# Mutating a nanobody against a PLAT domain-containing protein

The target was a PLAT domain-containing protein, or possibly one domain of it: MKKDLPENIVQNITIAVILESESPESKIWNVYLINEKNQEIQNVLVTSKGYGEKDGVQVQTSTLRHFIGNVGAHSFDKIEAIDEEVFGLTNEYWLSFYIDNIIYDKKYIFLPESIIEGNLILVPVVNKLGVIIGGMN

The binder began as this 117-residue nanobody: EVQLVESGGGLVQPGGSLTLSCAASGFTISEYGMAWYRQAPGKKRELVAYIRKDGVAHYMKSVKGRFTISRDNAKNSVYLQMNSLRAEDTAVYYCAARNLSKRKSYWGQGTLVTVSS

Backbone model:
């Protein structure tokens, strides 16, 4: 097995929880995939699941699969809506995509208490308030 | 009873300046993220500026460099300094407070800013 296969490293791809809109009547959050590369990524698939403790009881959600398709350079696409009720759980997002028939994947973990006022920023490319979910390398 | 009361709106010429104020009562803003939103006629409400409880500020691209958000926790107030105003800045401006951990949000009733010659 060759030691140096760097083409499988995911770079410049972000998953973010975005405050899509807010008014006195409603608040809408979406999870976005953000491609900050200078090239398109292809056949994008995102798998999500949540787990943790809610009201003293262990919870595990169903695994959801989202086929996104192609995402252009410096573009974004919606993965799913998300409710504030699950902000207290661990939410995993497993990303896979292709560039030139080479598969890339990365796990992104949304930890409990990560969506707080202190972590809100203006998210690049999307230009809305949100929290960037850190990737595991 | 919680209130956010905006003031300082009015008619101003293009290139002019205006300062909006938002006075909070019934709660202390120190535990809240504070924001200014605006809504032009026939358009959706949009974020203008946001200031975290630690004082770090964020701006939408079209106002960055022209607008400054600030907070004064001692006066329980938030401000928006608007410089180099343009016709497209015409809107009703709303102050909002948000504490995500407590799942609380408060809104003011808005103040009208009209930029016209």
């Amino acid at each position: 097995m060759k030691k140096d296969l760097p083409e499988n490293i995911v770079q410049n791809i972000t998953i973010a929880v975005i405050l899509e809109s807010e008014s006195p009547e409603s608040k809408i959050w979406n999870v976005y995939l953000i491609n900050e590369k200078n090239q398109e990524i292809q056949n994008v698939l995102v798998t999500s699941k949540g787990y943790g403790e809610k009201d003293g009881v262990q919870v595990q959600t169903s695994t959801l699969r989202h086929f996104i398709g192609n995402v252009g350079a410096h573009s974004f696409d919606k993965i799913e809506a998300i409710d504030e009720e699950v902000f207290g759980l661990t939410n995993e997002y497993w990303l896979s995509f292709y560039i030139d028939n080479i598969i890339y994947d990365k796990k992104y973990i949304f930890l409990p208490e990560s969506i707080i006022e202190g972590n809100l920023i203006l998210v690049p490319v999307v230009n809305k308030l949100g929290v960037i979910i850190g990737g595991m390398n | 009873e919680v209130q956010l009361v905006e003031s300082g709106g009015g008619l101003v010429q293009p290139g002019g300046s205006l300062t909006l104020s938002c006075a909070a009562s019934g709660f202390t803003i120190s535990e809240y993220g504070m924001a200014w939103y605006r809504q032009a006629p026939g358009k959706k409400r949009e974020l203008v500026a946001y200031i975290r409880k630690d004082g770090v500020a964020h701006y939408m691209k079209s106002v960055k460099g022209r607008f400054t958000i600030s907070r004064d926790n001692a006066k329980n107030s938030v401000y928006l300094q608007m410089n180099s105003l343009r016709a497209e800045d015409t809107a009703v401006y709303y102050c909002a407070a948000r504490n995500l951990s407590k799942r609380k949000s408060y809104w003011g009733q808005g103040t009208l800013v009209t930029v016209s010659s």

The site combined a hydrophobic patch, including Leu120, Ile121 and Leu129, with a helical stretch around Glu117 and a loop carrying Glu22, Pro24 and Lys27. The nanobody met it with its CDR2 and CDR3 loops and part of its framework. Numbering is sequential along each chain and follows no antibody scheme.

Every structure and effect on binding here is a computed guess, presumably reasonable but never measured. Each trial began from the best design so far, the parent, and was compared with it.

## Trial 1: L100Q

We begin in CDR3 with L100Q, which made predicted binding much weaker. The parent's Leu100 lay against the target's Trp29, Ile115, Ile116, Glu117 and Leu120, and its backbone hydrogen-bonded to Glu117. With glutamine, the nanobody could not be placed reliably. A polar amide probably suited these largely hydrophobic surroundings poorly.

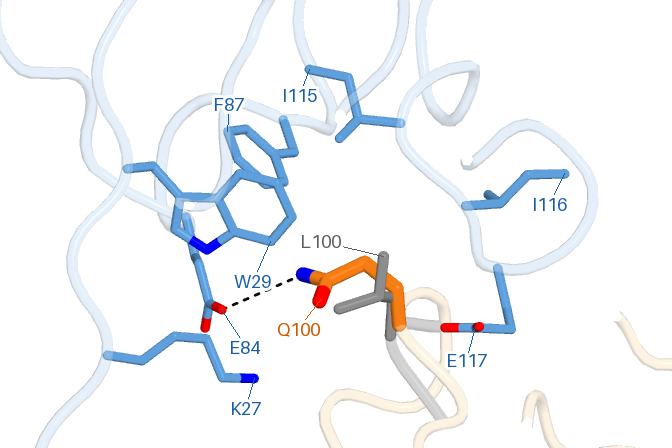
L100Q, with the old side chain in gray, the new one in orange, and target residues including Trp29, Ile116 and Glu117 in blue. The close-ups each come from a single predicted structure, whose polar contacts are dashed; the text goes by what most predictions agree on, which may be fewer bonds.

## Trial 2: H58M+R98V+S101Y

With H58M+R98V+S101Y, the modelled interface deteriorated sharply. In CDR2, His58 had rested on the target's Ile121. In CDR3, Arg98 had formed a salt bridge with the target's Glu22, while Ser101 grazed Ile116 and Glu117. No dependable binding mode emerged. Valine could not have kept the salt bridge, but any of the three mutations might have been responsible.

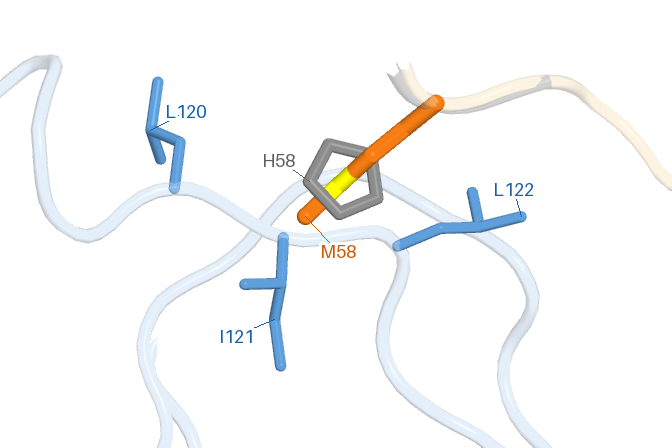
H58M, laid onto the parent's pose, beside target residues Leu120, Ile121 and Leu122.

## Trial 3: G33N+Y59F+R103S

G33N+Y59F+R103S, one mutation in each CDR, was expected to hurt badly. The binder's Gly33 had only brushed the target's Glu117, as Tyr59 had Leu122, and Arg103 had Glu84 and Glu85. Such faint contacts did not explain why the variant's placement became uncertain.

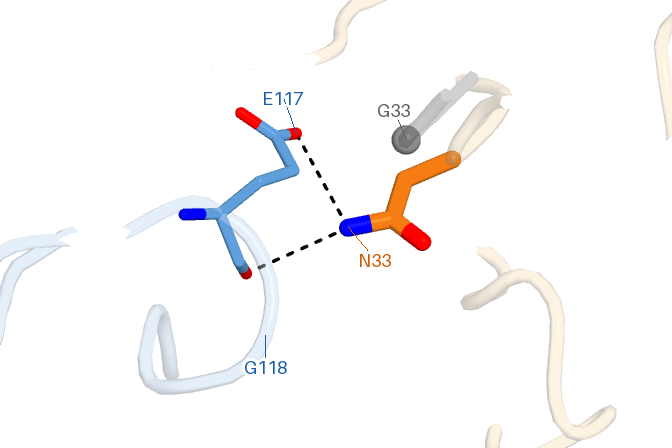
G33N near the target's Glu117 and Gly118.

## Trial 4: Y50M+L100H

Predicted binding was far weaker with Y50M+L100H. Tyr50, in CDR2, had hydrogen-bonded to the backbone of the target's Glu117 and leaned on Leu120 and Leu129. Methionine offered neither ring nor hydroxyl, while histidine put a polar ring into the binder's mostly hydrophobic seat at position 100. Either could explain the lack of a convincing complex.

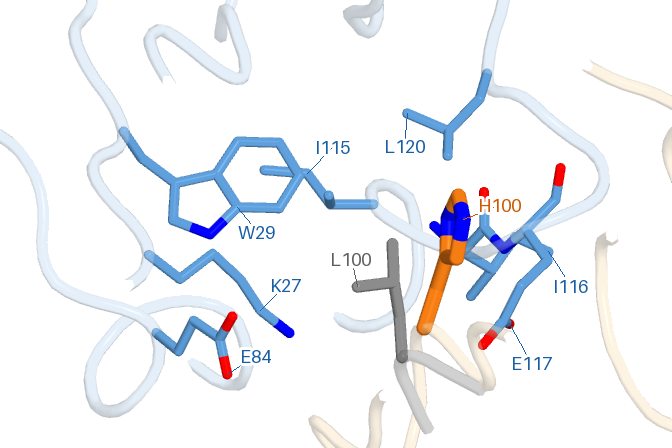
L100H, laid onto the parent's pose, among target residues including Trp29, Ile116 and Glu117.

## Trial 5: H58N+S101A+S105N

Next came H58N+S101A+S105N, and the modelled interface deteriorated. The binder's His58 had touched the target's Ile121, Ser101 had made only glancing contacts, and Ser105, in CDR3, had hydrogen-bonded to the target's Lys27. The variant's position was too uncertain to show what replaced those interactions.

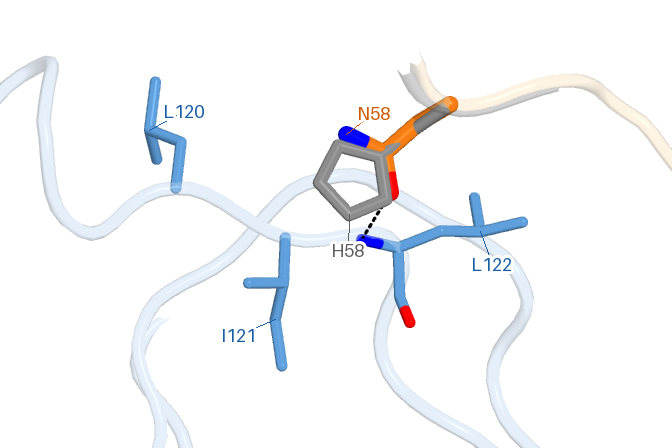
H58N with the target's Leu120, Ile121 and Leu122.

## Trial 6: H58S+R103G+S105G

H58S+R103G+S105G made predicted binding stronger, and this variant became the parent. Where histidine had rested on the target's Ile121, Ser58 met Leu122 and hydrogen-bonded to its backbone. Neither new glycine in CDR3 held a steady contact, so the bond from position 105 to the target's Lys27 disappeared.

The nanobody also shifted. Its Leu47 gained contacts with the target's Leu122 and Lys128, and its Tyr50 reached Ile121. In exchange, its Tyr37 and Tyr50 lost hydrogen bonds to Glu22 and Glu117, respectively, and its Leu100 left Ile115. Smaller side chains may have let it settle against the hydrophobic patch, though no single mutation could be credited.

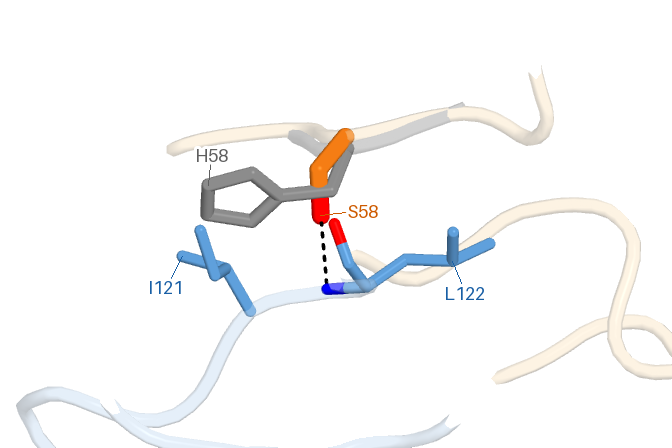
H58S beside the target's Ile121 and Leu122, with the old binder laid onto the new pose.

## Trial 7: R98Y

R98Y was expected to help, and it was carried forward. The binder's Arg98 had paired with the target's Glu22 and touched Leu129. Tyrosine instead hydrogen-bonded to the Glu22 backbone and lay against Pro24. Elsewhere, the binder's Ser101 gained a backbone hydrogen bond to Glu117, while its Tyr50 lost contact with Ile121. Aromatic rings often sit well on proline, which may have outweighed the salt bridge.

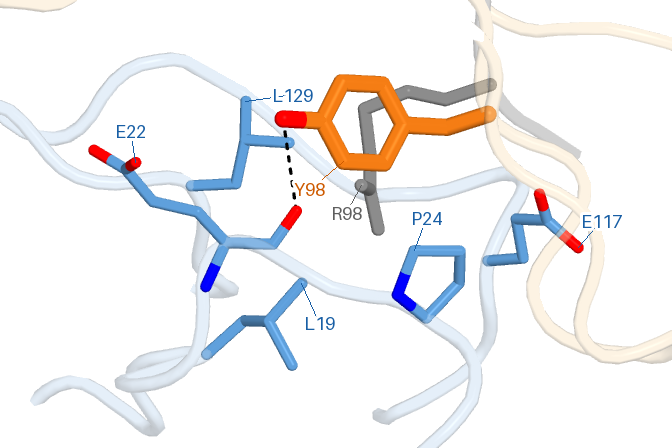
R98Y among target residues including Glu22, Pro24 and Leu129.

## Trial 8: Y50W+L100N+K104F

Under Y50W+L100N+K104F, predicted binding became much weaker. In this parent, Tyr50 contacted the target's Leu120 and Leu129, and Lys104, in CDR3, skimmed Pro24. The binder's Leu100 nestled among Leu19, Pro24, Lys27, Trp29 and Glu117, its backbone bonding to Lys27 and Glu117. The variant found no clear seat. Polar asparagine at 100 recalled the earlier glutamine, but the two bulky aromatics could also have interfered.

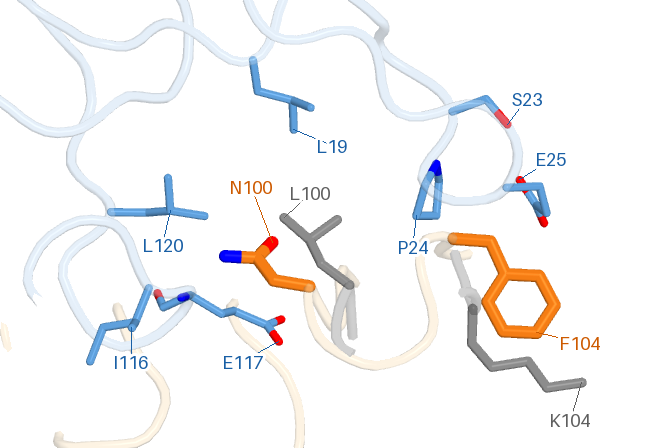
L100N+K104F, laid onto the parent's pose, with target residues including Leu19, Pro24 and Glu117.

## Trial 9: R52Q

The modelled interface deteriorated greatly with R52Q, in CDR2. Arg52 had stretched along the target's Gly118, Asn119 and Leu120, hydrogen-bonding to the Gly118 backbone. Glutamine gave no trustworthy arrangement. It can donate hydrogen bonds too, so arginine's reach or positive charge may have mattered.

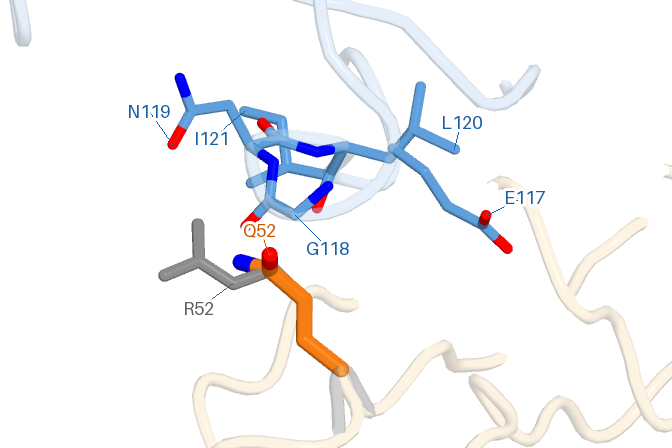
R52Q, laid onto the parent's pose, along target residues Glu117 through Ile121.

## Trial 10: Y98G+N99Q

Back in CDR3, Y98G+N99Q was expected to hurt severely. Glycine removed the side chain that had engaged the target's Glu22 and Pro24, whereas the binder's Asn99 had scarcely reached Glu117. The complex could not be modelled with confidence. The missing ring seemed the likelier cause, although the mutations were not separated.

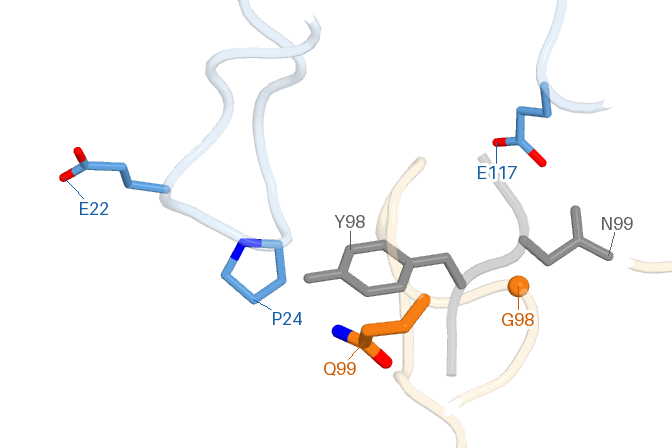
Y98G+N99Q with the target's Glu22, Pro24 and Glu117.

## Trial 11: I29L+Y98F

With I29L+Y98F, the modelled interface improved, and both mutations passed into the parent. The binder's Phe98 stayed on the target's Pro24 but gave up tyrosine's hydrogen bond to the Glu22 backbone, suggesting that the hydroxyl was dispensable. Position 29, in CDR1, had no lasting target contact before or after, but an indirect contribution remained possible.

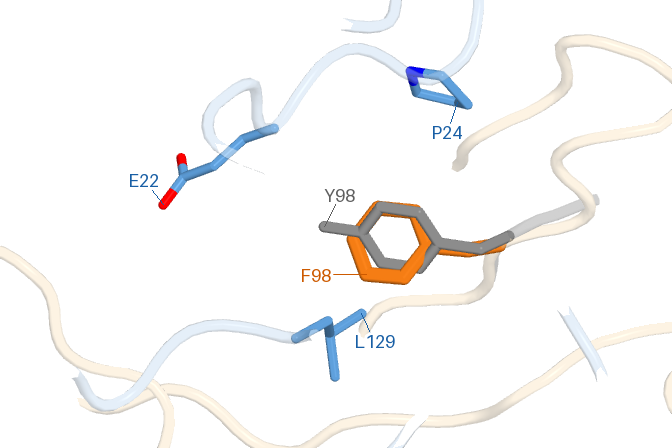
Y98F beside the target's Glu22, Pro24 and Leu129.

## Trial 12: Y50L

Y50L left predicted binding far weaker. The parent's Tyr50 spanned the target's Leu120, Ile121 and Leu129, and with leucine the nanobody had no well-defined position. Hydrophobicity alone was apparently insufficient, and the patch may have favored tyrosine's broad, flat ring.

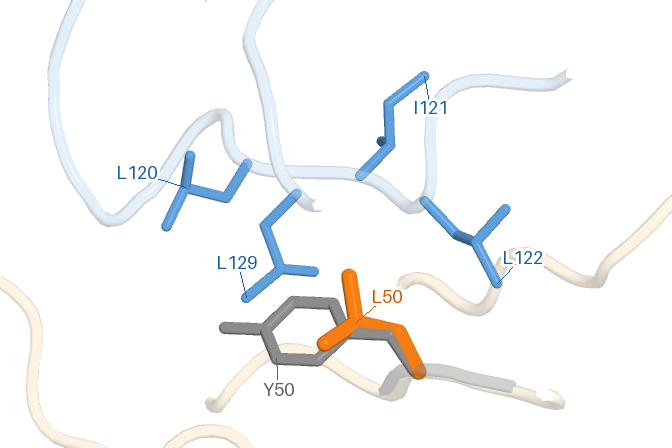
Y50L, laid onto the parent's pose, facing the target's Leu120, Ile121, Leu122 and Leu129.

## Trial 13: S58D+L100F+G103A

S58D+L100F+G103A caused a steep deterioration of the modelled interface. The binder's Asp58 still touched the target's Leu122, but lost serine's hydrogen bond there and its contact with Ile121. Phe100 met only the target's Glu117 and Leu120, without leucine's wider contacts or backbone bonds. Ala103, like glycine, hardly reached Pro24 and Glu25.

The nanobody moved, its Leu47 leaving Asn127 and its Arg52 leaving Asn119 and Leu120. Phenylalanine may have been too bulky, and a negative charge may have been unwelcome beside the hydrophobic patch.

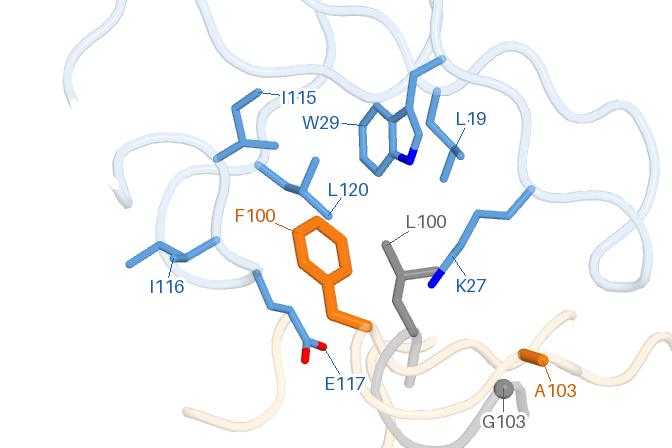
L100F+G103A with target residues including Trp29, Glu117 and Leu120.

## Trial 14: S58M

On its own, S58M was expected to hurt a great deal. The binder's Ser58 had fitted against the target's Ile121 and Leu122 and bonded to the Leu122 backbone. The methionine variant could not be positioned with any certainty. Its longer side chain had no hydroxyl for that bond and perhaps crowded a close approach.

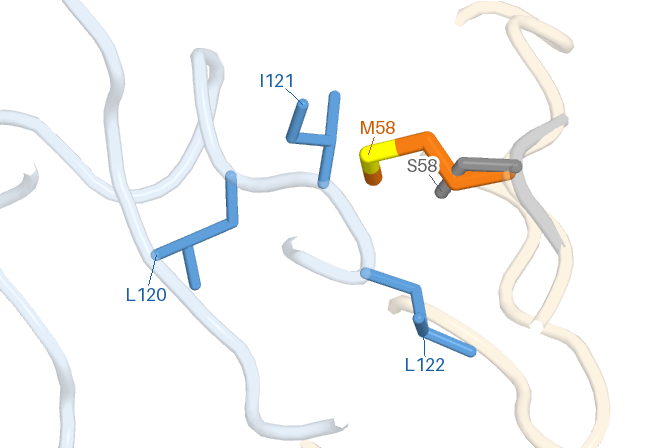
S58M, laid onto the parent's pose, near the target's Leu120, Ile121 and Leu122.

## Trial 15: S58I+F98Y+S101R

Predicted binding was weaker with S58I+F98Y+S101R. The binder's Ile58 kept the contacts with Ile121 and Leu122, but not the hydrogen bond. Its Tyr98 touched Leu19 and Lys27 as well as Pro24, and its Arg101 merely brushed Lys27, losing serine's backbone bond to Glu117.

As the pose shifted, the binder's Tyr50, Arg52 and Lys53 gained interactions with the target's Glu117. Meanwhile, in the framework, Arg45 lost a salt bridge to the target's Glu22, and Leu47 parted from Leu122 and Asn127. The new contacts apparently did not repay these losses.

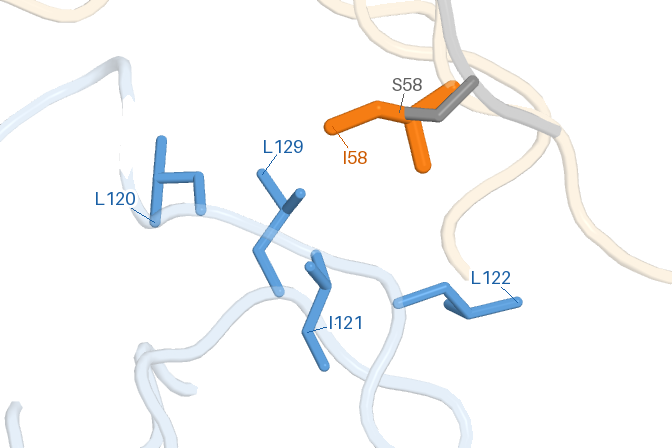
S58I with the target's Leu120, Ile121, Leu122 and Leu129, the old binder laid onto the new pose.

## Trial 16: R52M

With R52M, the modelled interface deteriorated severely, and no reliable complex emerged. Methionine could mimic the hydrocarbon stem of the arginine that had lain along the target's Gly118 to Leu120, but not its charge or its hydrogen bond to Gly118. Together with R52Q, this suggested that both length and the charged tip counted.

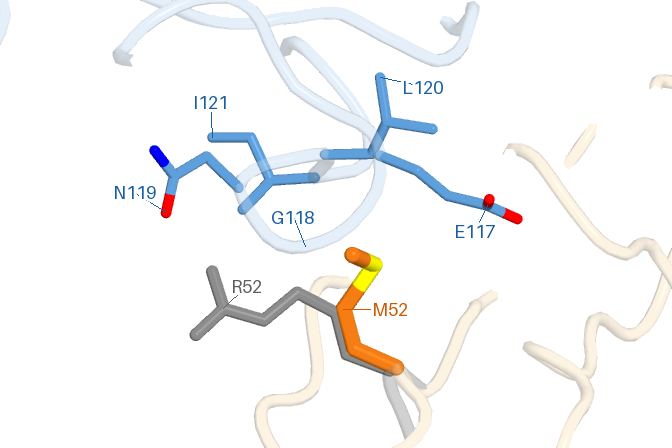
R52M, laid onto the parent's pose, along target residues Glu117 through Ile121.

## The final design: I29L+H58S+R98F+R103G+S105G

The best design came from trial 11, and its predicted binding was far stronger than that of the starting nanobody.

Its sequence was: EVQLVESGGGLVQPGGSLTLSCAASGFTLSEYGMAWYRQAPGKKRELVAYIRKDGVASYMKSVKGRFTISRDNAKNSVYLQMNSLRAEDTAVYYCAAFNLSKGKGYWGQGTLVTVSS

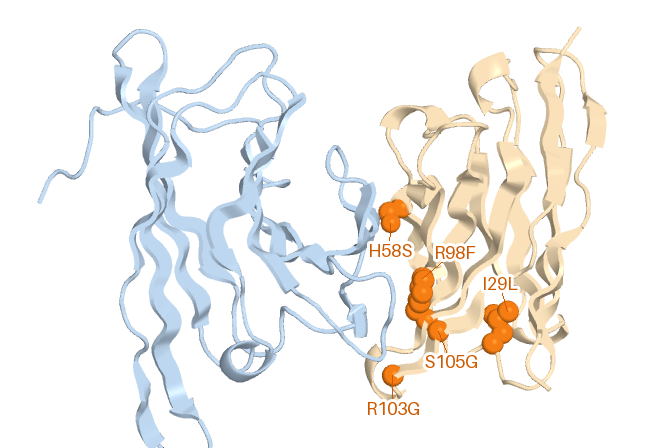
The final complex, with the target in pale blue, the binder in pale orange, and side chains that differ from the start as orange spheres.

## What this target wants from a binder

The predictions favored good coverage of the target's hydrophobic patch. In the confidently modelled final interface, the binder's Tyr50 covered Leu120, Ile121 and Leu129, while framework residues Leu47 and Met60 lay around Leu122 and Asn127. The binder's Arg45 added a salt bridge to Glu22, though none of these framework residues was varied.

In CDR2, the predictions favored tyrosine at 50, arginine at 52 to reach the target's Gly118 backbone, and a small, hydrogen-bonding serine at 58. In CDR3, they favored an aromatic ring at 98 against the target's Pro24, and leucine at 100 beside Leu19 and Trp29, with the binder's backbone at 100 and 101 bonding to Glu117. Serine at 58, the glycines at 103 and 105, and leucine at 29 all arrived in combinations, so their separate contributions remained unknown.

The clearest things to avoid, each predicted to hurt greatly on its own, were glutamine at 100, leucine at 50, glutamine or methionine at 52, and methionine at 58. Even beside a hydrophobic surface, the modelled interface seemed to depend on side chains of the proper size and shape, and on hydrogen bonds to the target's backbone.